The target is the 4Fe-4S-binding domain of NfuA, an Fe-S cluster biogenesis protein from Actinomycetes.

Target sequence: MTIDQAQLEQLKQTLQADDYRLDVDVQGDSADVAIVAGPDACEECLVPKPLMQSMLAPVLGVQPDSIRLTYPTDKA

Starting nanobody, numbered sequentially along the chain: QVQLVESGGGLVQTGGSLRLSCAASGRTDSIYAMGWFRQAPGKEREFVSSINLVYGITFYANSVKGRFTISRDNAKNTVYLQMNSLKAEDTAVYYCAASTRPSLNRLREDRVDYWGQGTQVTVSS

Computed backbone of the complex, before any changes:
Amino acid sequence: MTIDQAQLEQLKQTLQADDYRLDVDVQGDSADVAIVAGPDACEECLVPKPLMQSMLAPVLGVQPDSIRLTYPTDKA
Amino acid sequence: QVQLVESGGGLVQTGGSLRLSCAASGRTDSIYAMGWFRQAPGKEREFVSSINLVYGITFYANSVKGRFTISRDNAKNTVYLQMNSLKAEDTAVYYCAASTRPSLNRLREDRVDYWGQGTQVTVSS
Repeated sequence: MTIDQAQLEQLKQTLQADDYRLDVDVQGDSADVAIVAGPDACEECLVPKPLMQSMLAPVLGVQPDSIRLTYPTDKA
Repeated sequence: QVQLVESGGGLVQTGGSLRLSCAASGRTDSIYAMGWFRQAPGKEREFVSSINLVYGITFYANSVKGRFTISRDNAKNTVYLQMNSLKAEDTAVYYCAASTRPSLNRLREDRVDYWGQGTQVTVSS
């Protein structure tokens, strides 16, 4: 399992332009991913979680269903 | 510079269908997303649908989900809005919009760089 660091950095920069922070923790065959909204971010504007998982999977070297994804709109 | 030209509007009865087109011309290689907003008389302009041209991701306002479909013609820098099961509340001027900013969001009105002139859609009973 190999993380594509260049693609990950580009994804982080794309999210930062909309005032999100991407937090990634890869654990073998799985990953914990959180998208944290800054004050200027539109929390409801993000792509649906399944689509985000599909975009992240090849970048992180894991399966989409192995990504535990937290969105800003999740319950606290 | 980019110019957006809408077409396909008109008068249609409730339950009917229309297909809107928006053709982009000029320096279109910088366009990252295109979409549709609408403005009914006496109301503020509202988001309808958008498509990310890099990833193909589509977004819809809740009021149109299941009835409207956005699509693109990759070769022509043209997006379409197929509007089915039209209701009276869909009556509005529909504006094509384009943004040059990379984003994974639905198209935000404050991120639109280019607007079309608008096309009238009228749904009558």

All structures and outcomes below are a model's predictions, and none has been verified by measurement.

## Round 1: S103T

In silico, the S103T variant's affinity declines relative to the starting design, which remains the running best. Ser103, in the binder's CDR3, hydrogen-bonds to the target's Asp18. Threonine keeps the hydroxyl, but the variant has no reliable pose, so the added methyl may crowd this spot.

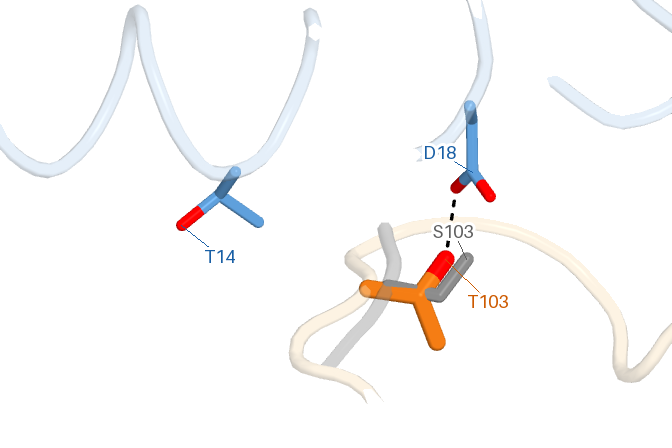
S103T beside the target's Thr14 and Asp18, with the old side chain gray, the new one orange and target residues blue. Each close-up shows one of several predicted models, with close polar atoms joined by dashes; the text follows the consensus of the predictions, so the two can differ.

## Round 2: N105Y and R108P

The sequence containing N105Y and R108P is predicted to bind far more loosely and is dropped. In CDR3, Asn105 hydrogen-bonds to the target's Tyr20 and rests against that residue and Cys45, while Arg108 lies on the target's Cys42 and Cys45. The variant cannot be placed with confidence. Tyrosine's bulk or proline's rigidity could be responsible.

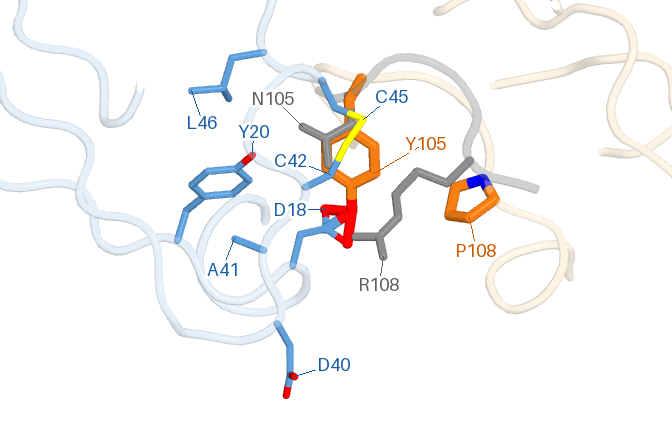
N105Y and R108P near the target's Tyr20, Cys42 and Cys45.

## Round 3: N105Y and R106E

With N105Y and R106E applied, binding is presumably much reduced, and the running best stands. The binder's Arg106 lies against the target's Cys45, and their backbones share a hydrogen bond. Glutamate reverses the charge, and no dependable pose emerges. Tyr105 is common to this round and the previous one, but has not been isolated.

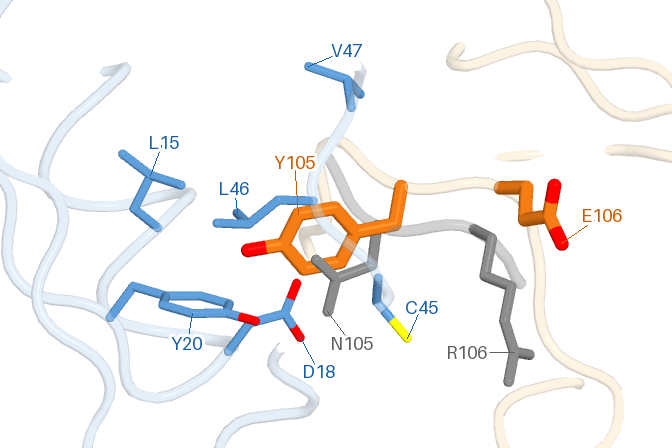
N105Y and R106E near the target's Tyr20 and Cys45.

## Round 4: N105T

After N105T, the predicted affinity is higher, and this variant becomes the running best. Threonine gives up the hydrogen bond to the target's Tyr20, stays against Tyr20 and Cys45, and also reaches Leu46. Its methyl group plausibly adds enough nonpolar contact to compensate while keeping the side chain compact.

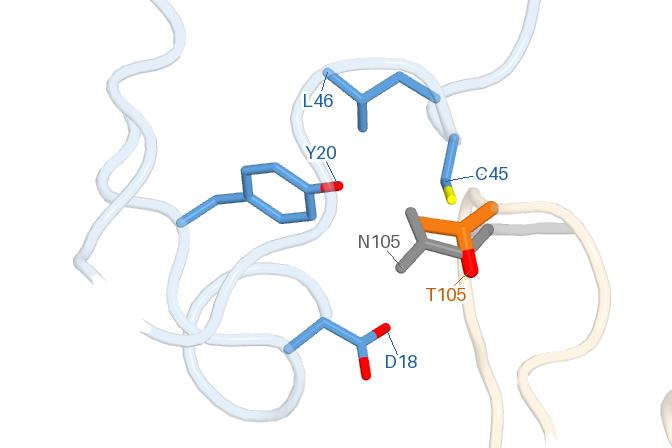
N105T among the target's Asp18, Tyr20, Cys45 and Leu46.

## Round 5: R106I

For R106I, the computed verdict is a loss, so Arg106 stays. Isoleucine preserves both the backbone hydrogen bond and the packing with the target's Cys45, so the contacts do not explain the decline. Arginine's charge may matter on this acidic target.

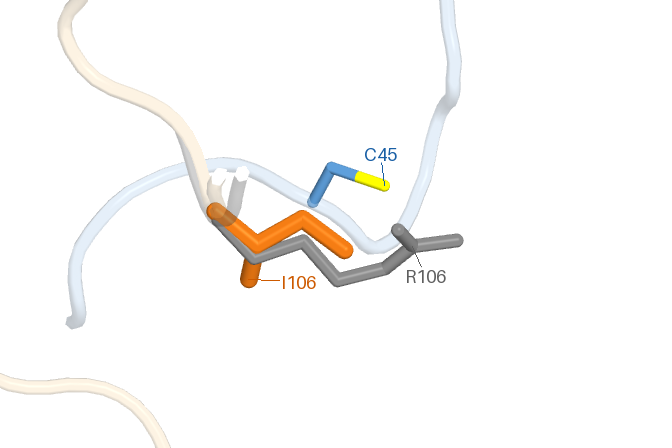
R106I beside the target's Cys45.

## Round 6: D110R

The predicted outcome of D110R is a gain of affinity, and the mutation is carried forward. Asp110, in CDR3, has no stable contact with the target, and arginine only grazes the target's Asp40. Nearby, the binder's Arg108 gains a salt bridge to the target's Asp18. The benefit is probably electrostatic, since a positive charge replaces a negative one near an acidic surface.

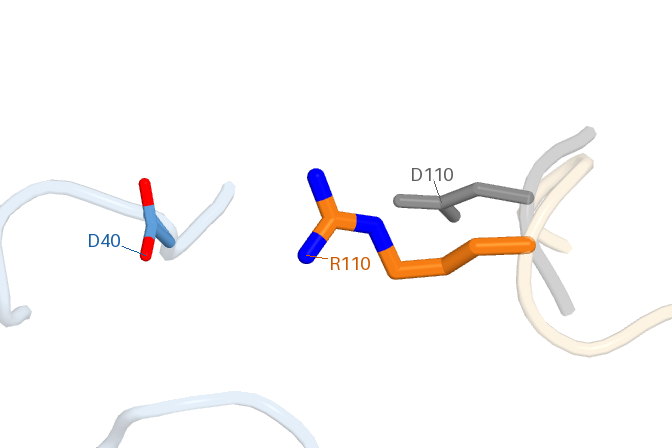
D110R near the target's Asp40.

## Round 7: T105Y

In silico, the T105Y variant's affinity falls far below that of the running best, which keeps Thr105. Threonine nestles against the target's Tyr20, Cys45 and Leu46, whereas tyrosine yields no trustworthy pose. The ring is probably too large for this niche, which could also account for rounds 2 and 3.

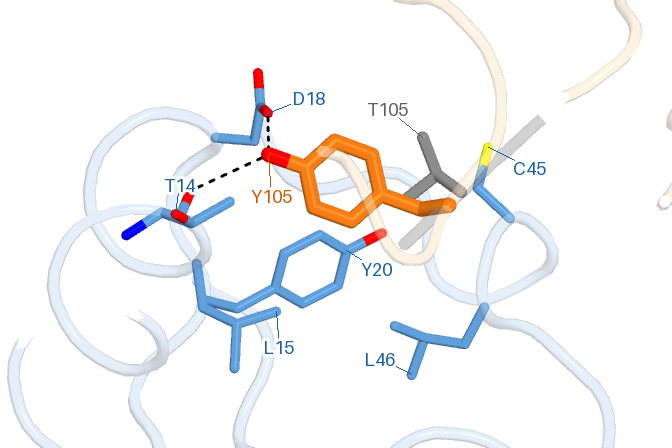
T105Y among the target's Asp18, Tyr20, Cys45 and Leu46.

## Round 8: S103K

The sequence containing S103K is expected to bind much more loosely and is set aside. Lysine loses serine's hydrogen bond to the target's Asp18 and only brushes Val47. Despite its complementary charge, it forms no salt bridge with Asp18. Together with round 1, this suggests that the position needs a very small side chain.

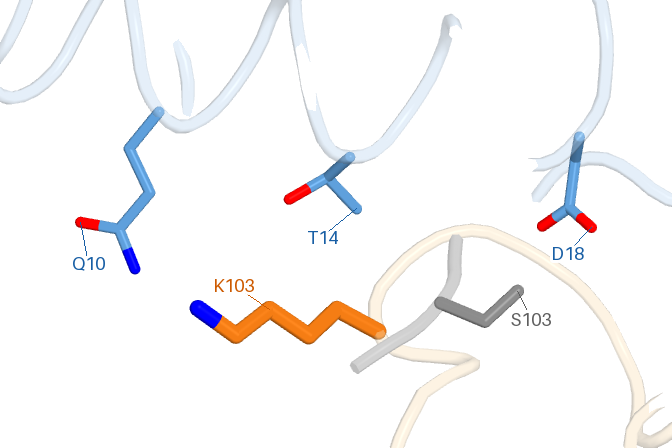
S103K near the target's Gln10, Thr14 and Asp18.

## Round 9: Y55I

With Y55I applied, binding is presumably enhanced, giving a new running best. Tyr55, in the binder's CDR2, sits on the target's helical residues Leu51 and Met55, and isoleucine touches the same pair. The contacts alone do not explain the gain, though a smaller, wholly nonpolar side chain may fit this hydrophobic patch better.

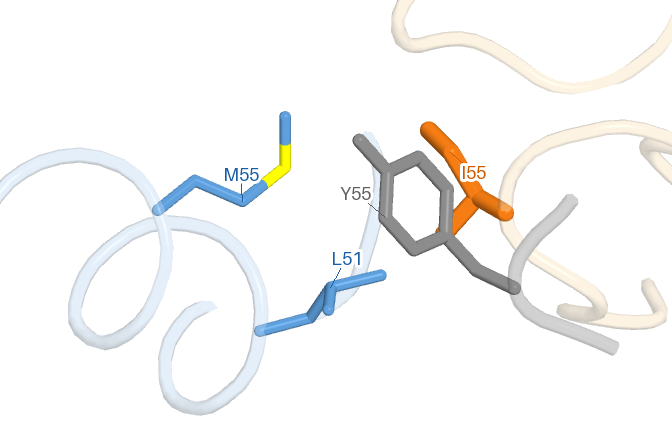
Y55I against the target's Leu51 and Met55.

## Round 10: F59M and R108I

After F59M and R108I, the predicted affinity is about the same, and neither mutation is adopted. In CDR2, methionine covers the target's Val47 as Phe59 does. Isoleucine at 108 gives up arginine's salt bridge to the target's Asp18, its hydrogen bond to the Asp40 backbone and its contact with Cys42, and leans on Cys45 instead. Those arginine contacts may be dispensable, or the two mutations may offset each other.

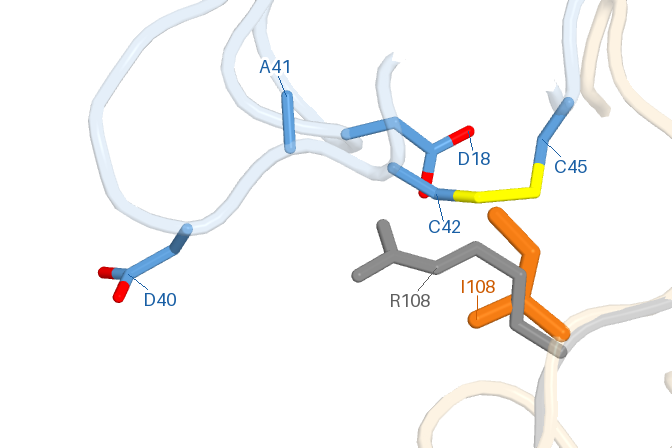
R108I near the target's Asp18, Asp40, Cys42 and Cys45.

## Round 11: T105L

For T105L, the computed verdict is a large loss, so Thr105 is retained. Threonine's contacts with the target's Tyr20, Cys45 and Leu46 give way to an uncertain pose. Leucine is larger and has no polar group, so hydrophobicity alone seems insufficient here.

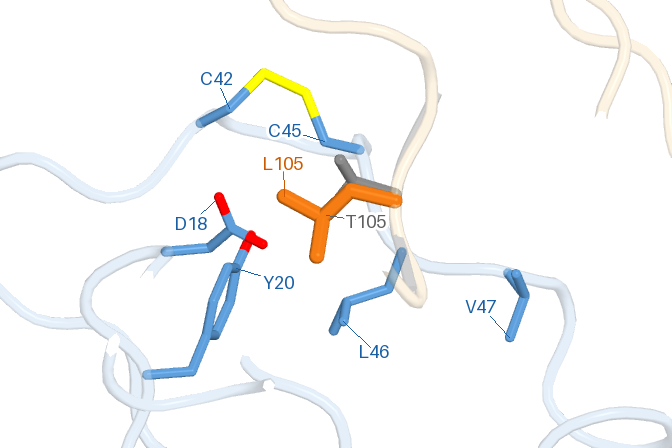
T105L among the target's Tyr20, Cys45 and Leu46.

## Round 12: R106P and R110E

The predicted outcome of R106P with R110E is a steep loss of affinity, and both are discarded. No convincing pose is found. Proline lacks the amide hydrogen and restricts the main chain, which could disrupt the backbone pairing of position 106 with the target's Cys45. Glutamate at 110 restores a negative charge near the target's Asp40. Either could be to blame.

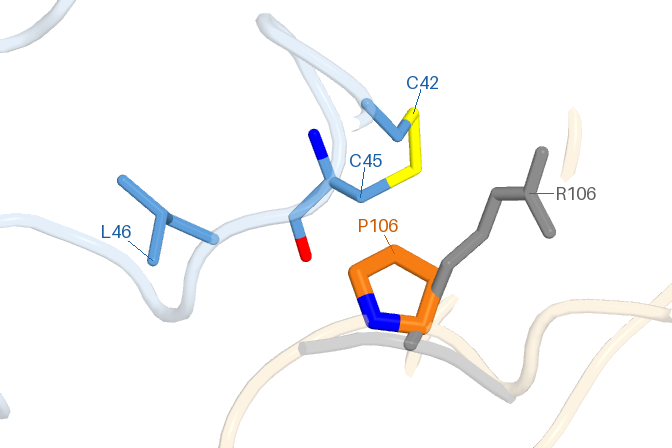
R106P, laid onto the earlier design's pose, near the target's Cys42, Cys45 and Leu46.

## Round 13: L104R

In silico, the L104R variant's affinity declines sharply, leaving the running best unchanged. Leu104, in CDR3, sits among the target's Leu15, Met52 and Met55 and forms a main-chain hydrogen bond with Val47. The arginine variant has no well-defined pose, probably because this hydrophobic pocket cannot accommodate a long, charged side chain.

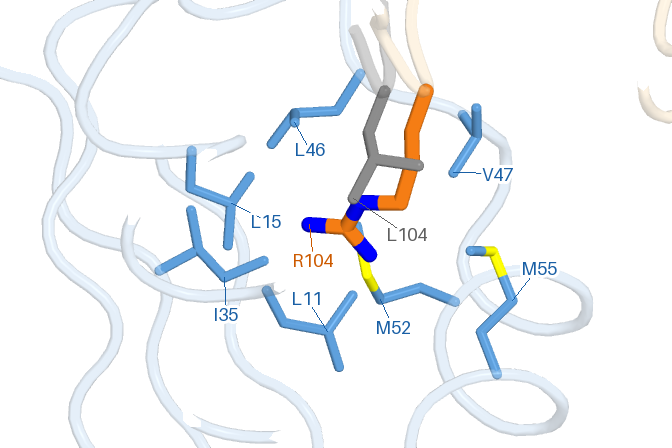
L104R, laid onto the earlier design's pose, among the target's Leu15, Val47, Met52 and Met55.

## Round 14: R111L

The sequence containing R111L is predicted to bind more loosely, so Arg111 stays. This CDR3 arginine forms a salt bridge with the target's Asp18 and a hydrogen bond to the Ala17 backbone. Leucine makes neither and hardly reaches Asp18, and the binder's Arg108 also loses its bridge to that residue. The decline probably reflects this lost polar network.

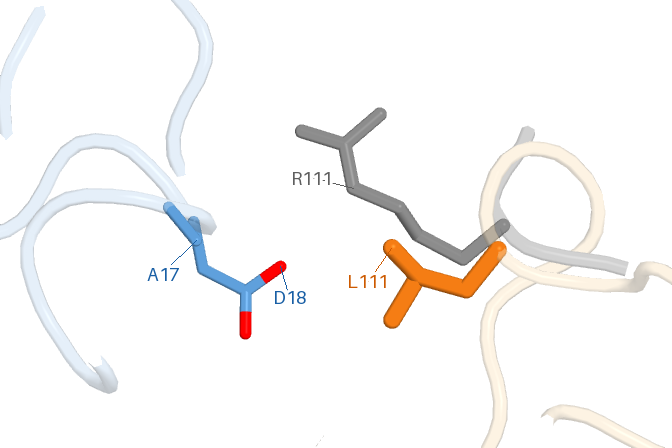
R111L beside the target's Ala17 and Asp18.

## Round 15: I57V and T105N

With I57V and T105N applied, binding is presumably enhanced, and both enter the running best. In CDR2, the shorter Val57 keeps the target's Leu51 but lets go of Val47 and Pro48, while the binder's Phe59 picks up the target's Leu46. Asn105 trades Leu46 for Asp18, stays against Tyr20 and Cys45, and recovers the hydrogen bond to Tyr20. Neither mutation can take the credit alone, especially as threonine was favored over asparagine in round 4.

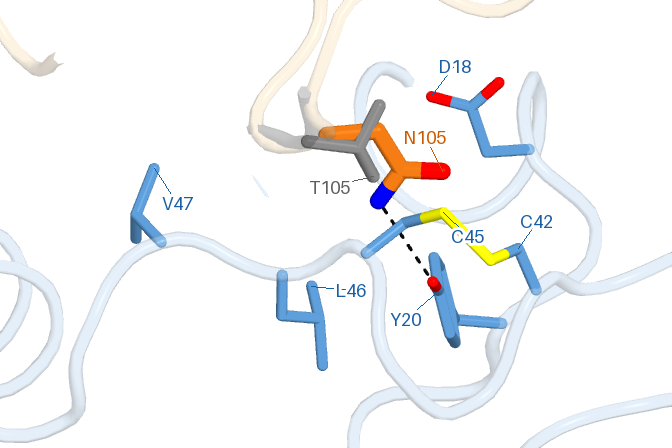
T105N among the target's Asp18, Tyr20, Cys45 and Leu46.

## Round 16: N105M

After N105M, the predicted affinity is far lower, and Asn105 is kept. Methionine still touches the target's Asp18, Tyr20 and Cys45, but loses the hydrogen bond to Tyr20. Threonine manages without that bond, so methionine's greater length and lack of a polar group are the likelier explanation.

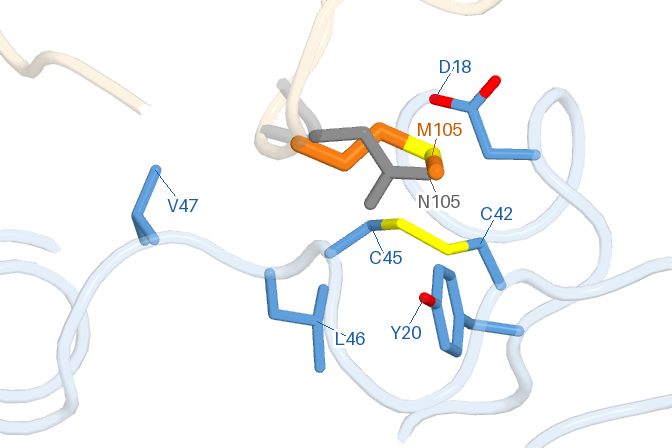
N105M among the target's Asp18, Tyr20 and Cys45.

## The resulting design

The overall best design comes from round 15. It carries Y55I, I57V and D110R, with position 105 back at its original asparagine. It is predicted to bind far better than the starting nanobody, with a confidently modelled interface.

Final sequence: QVQLVESGGGLVQTGGSLRLSCAASGRTDSIYAMGWFRQAPGKEREFVSSINLVIGVTFYANSVKGRFTISRDNAKNTVYLQMNSLKAEDTAVYYCAASTRPSLNRLRERRVDYWGQGTQVTVSS

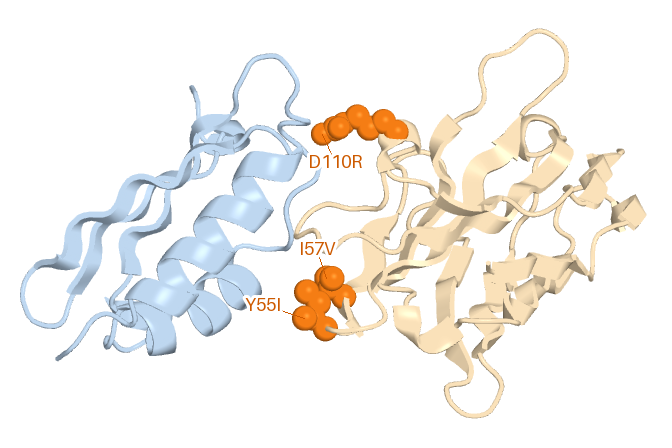
The whole final complex, with the target pale blue, the binder pale orange and the side chains that differ from the start as orange spheres.

## What this target wants

The predictions favor an interface carried mainly by the binder's CDR3. They call for serine at 103 to hydrogen-bond with the target's Asp18, leucine at 104 to fill the pocket of Leu15, Met52 and Met55, and a small polar residue, asparagine or threonine, at 105 against Tyr20 and Cys45. Arginine is preferred at 106, whose backbone pairs with Cys45, at 110 near Asp40, and at 111, which bridges to Asp18. Position 108 appears more tolerant.

In CDR2, the predictions favor hydrophobic side chains: compact ones at 55 and 57 over the target's Leu51, and phenylalanine, or possibly methionine, at 59 over Val47.

They argue against enlarging position 103, putting a charge in the pocket at 104, placing bulky or purely hydrophobic residues at 105, and removing the charge at 106 or 111. Prolines and added acidic residues in CDR3 also look risky, although they appear only in paired mutations.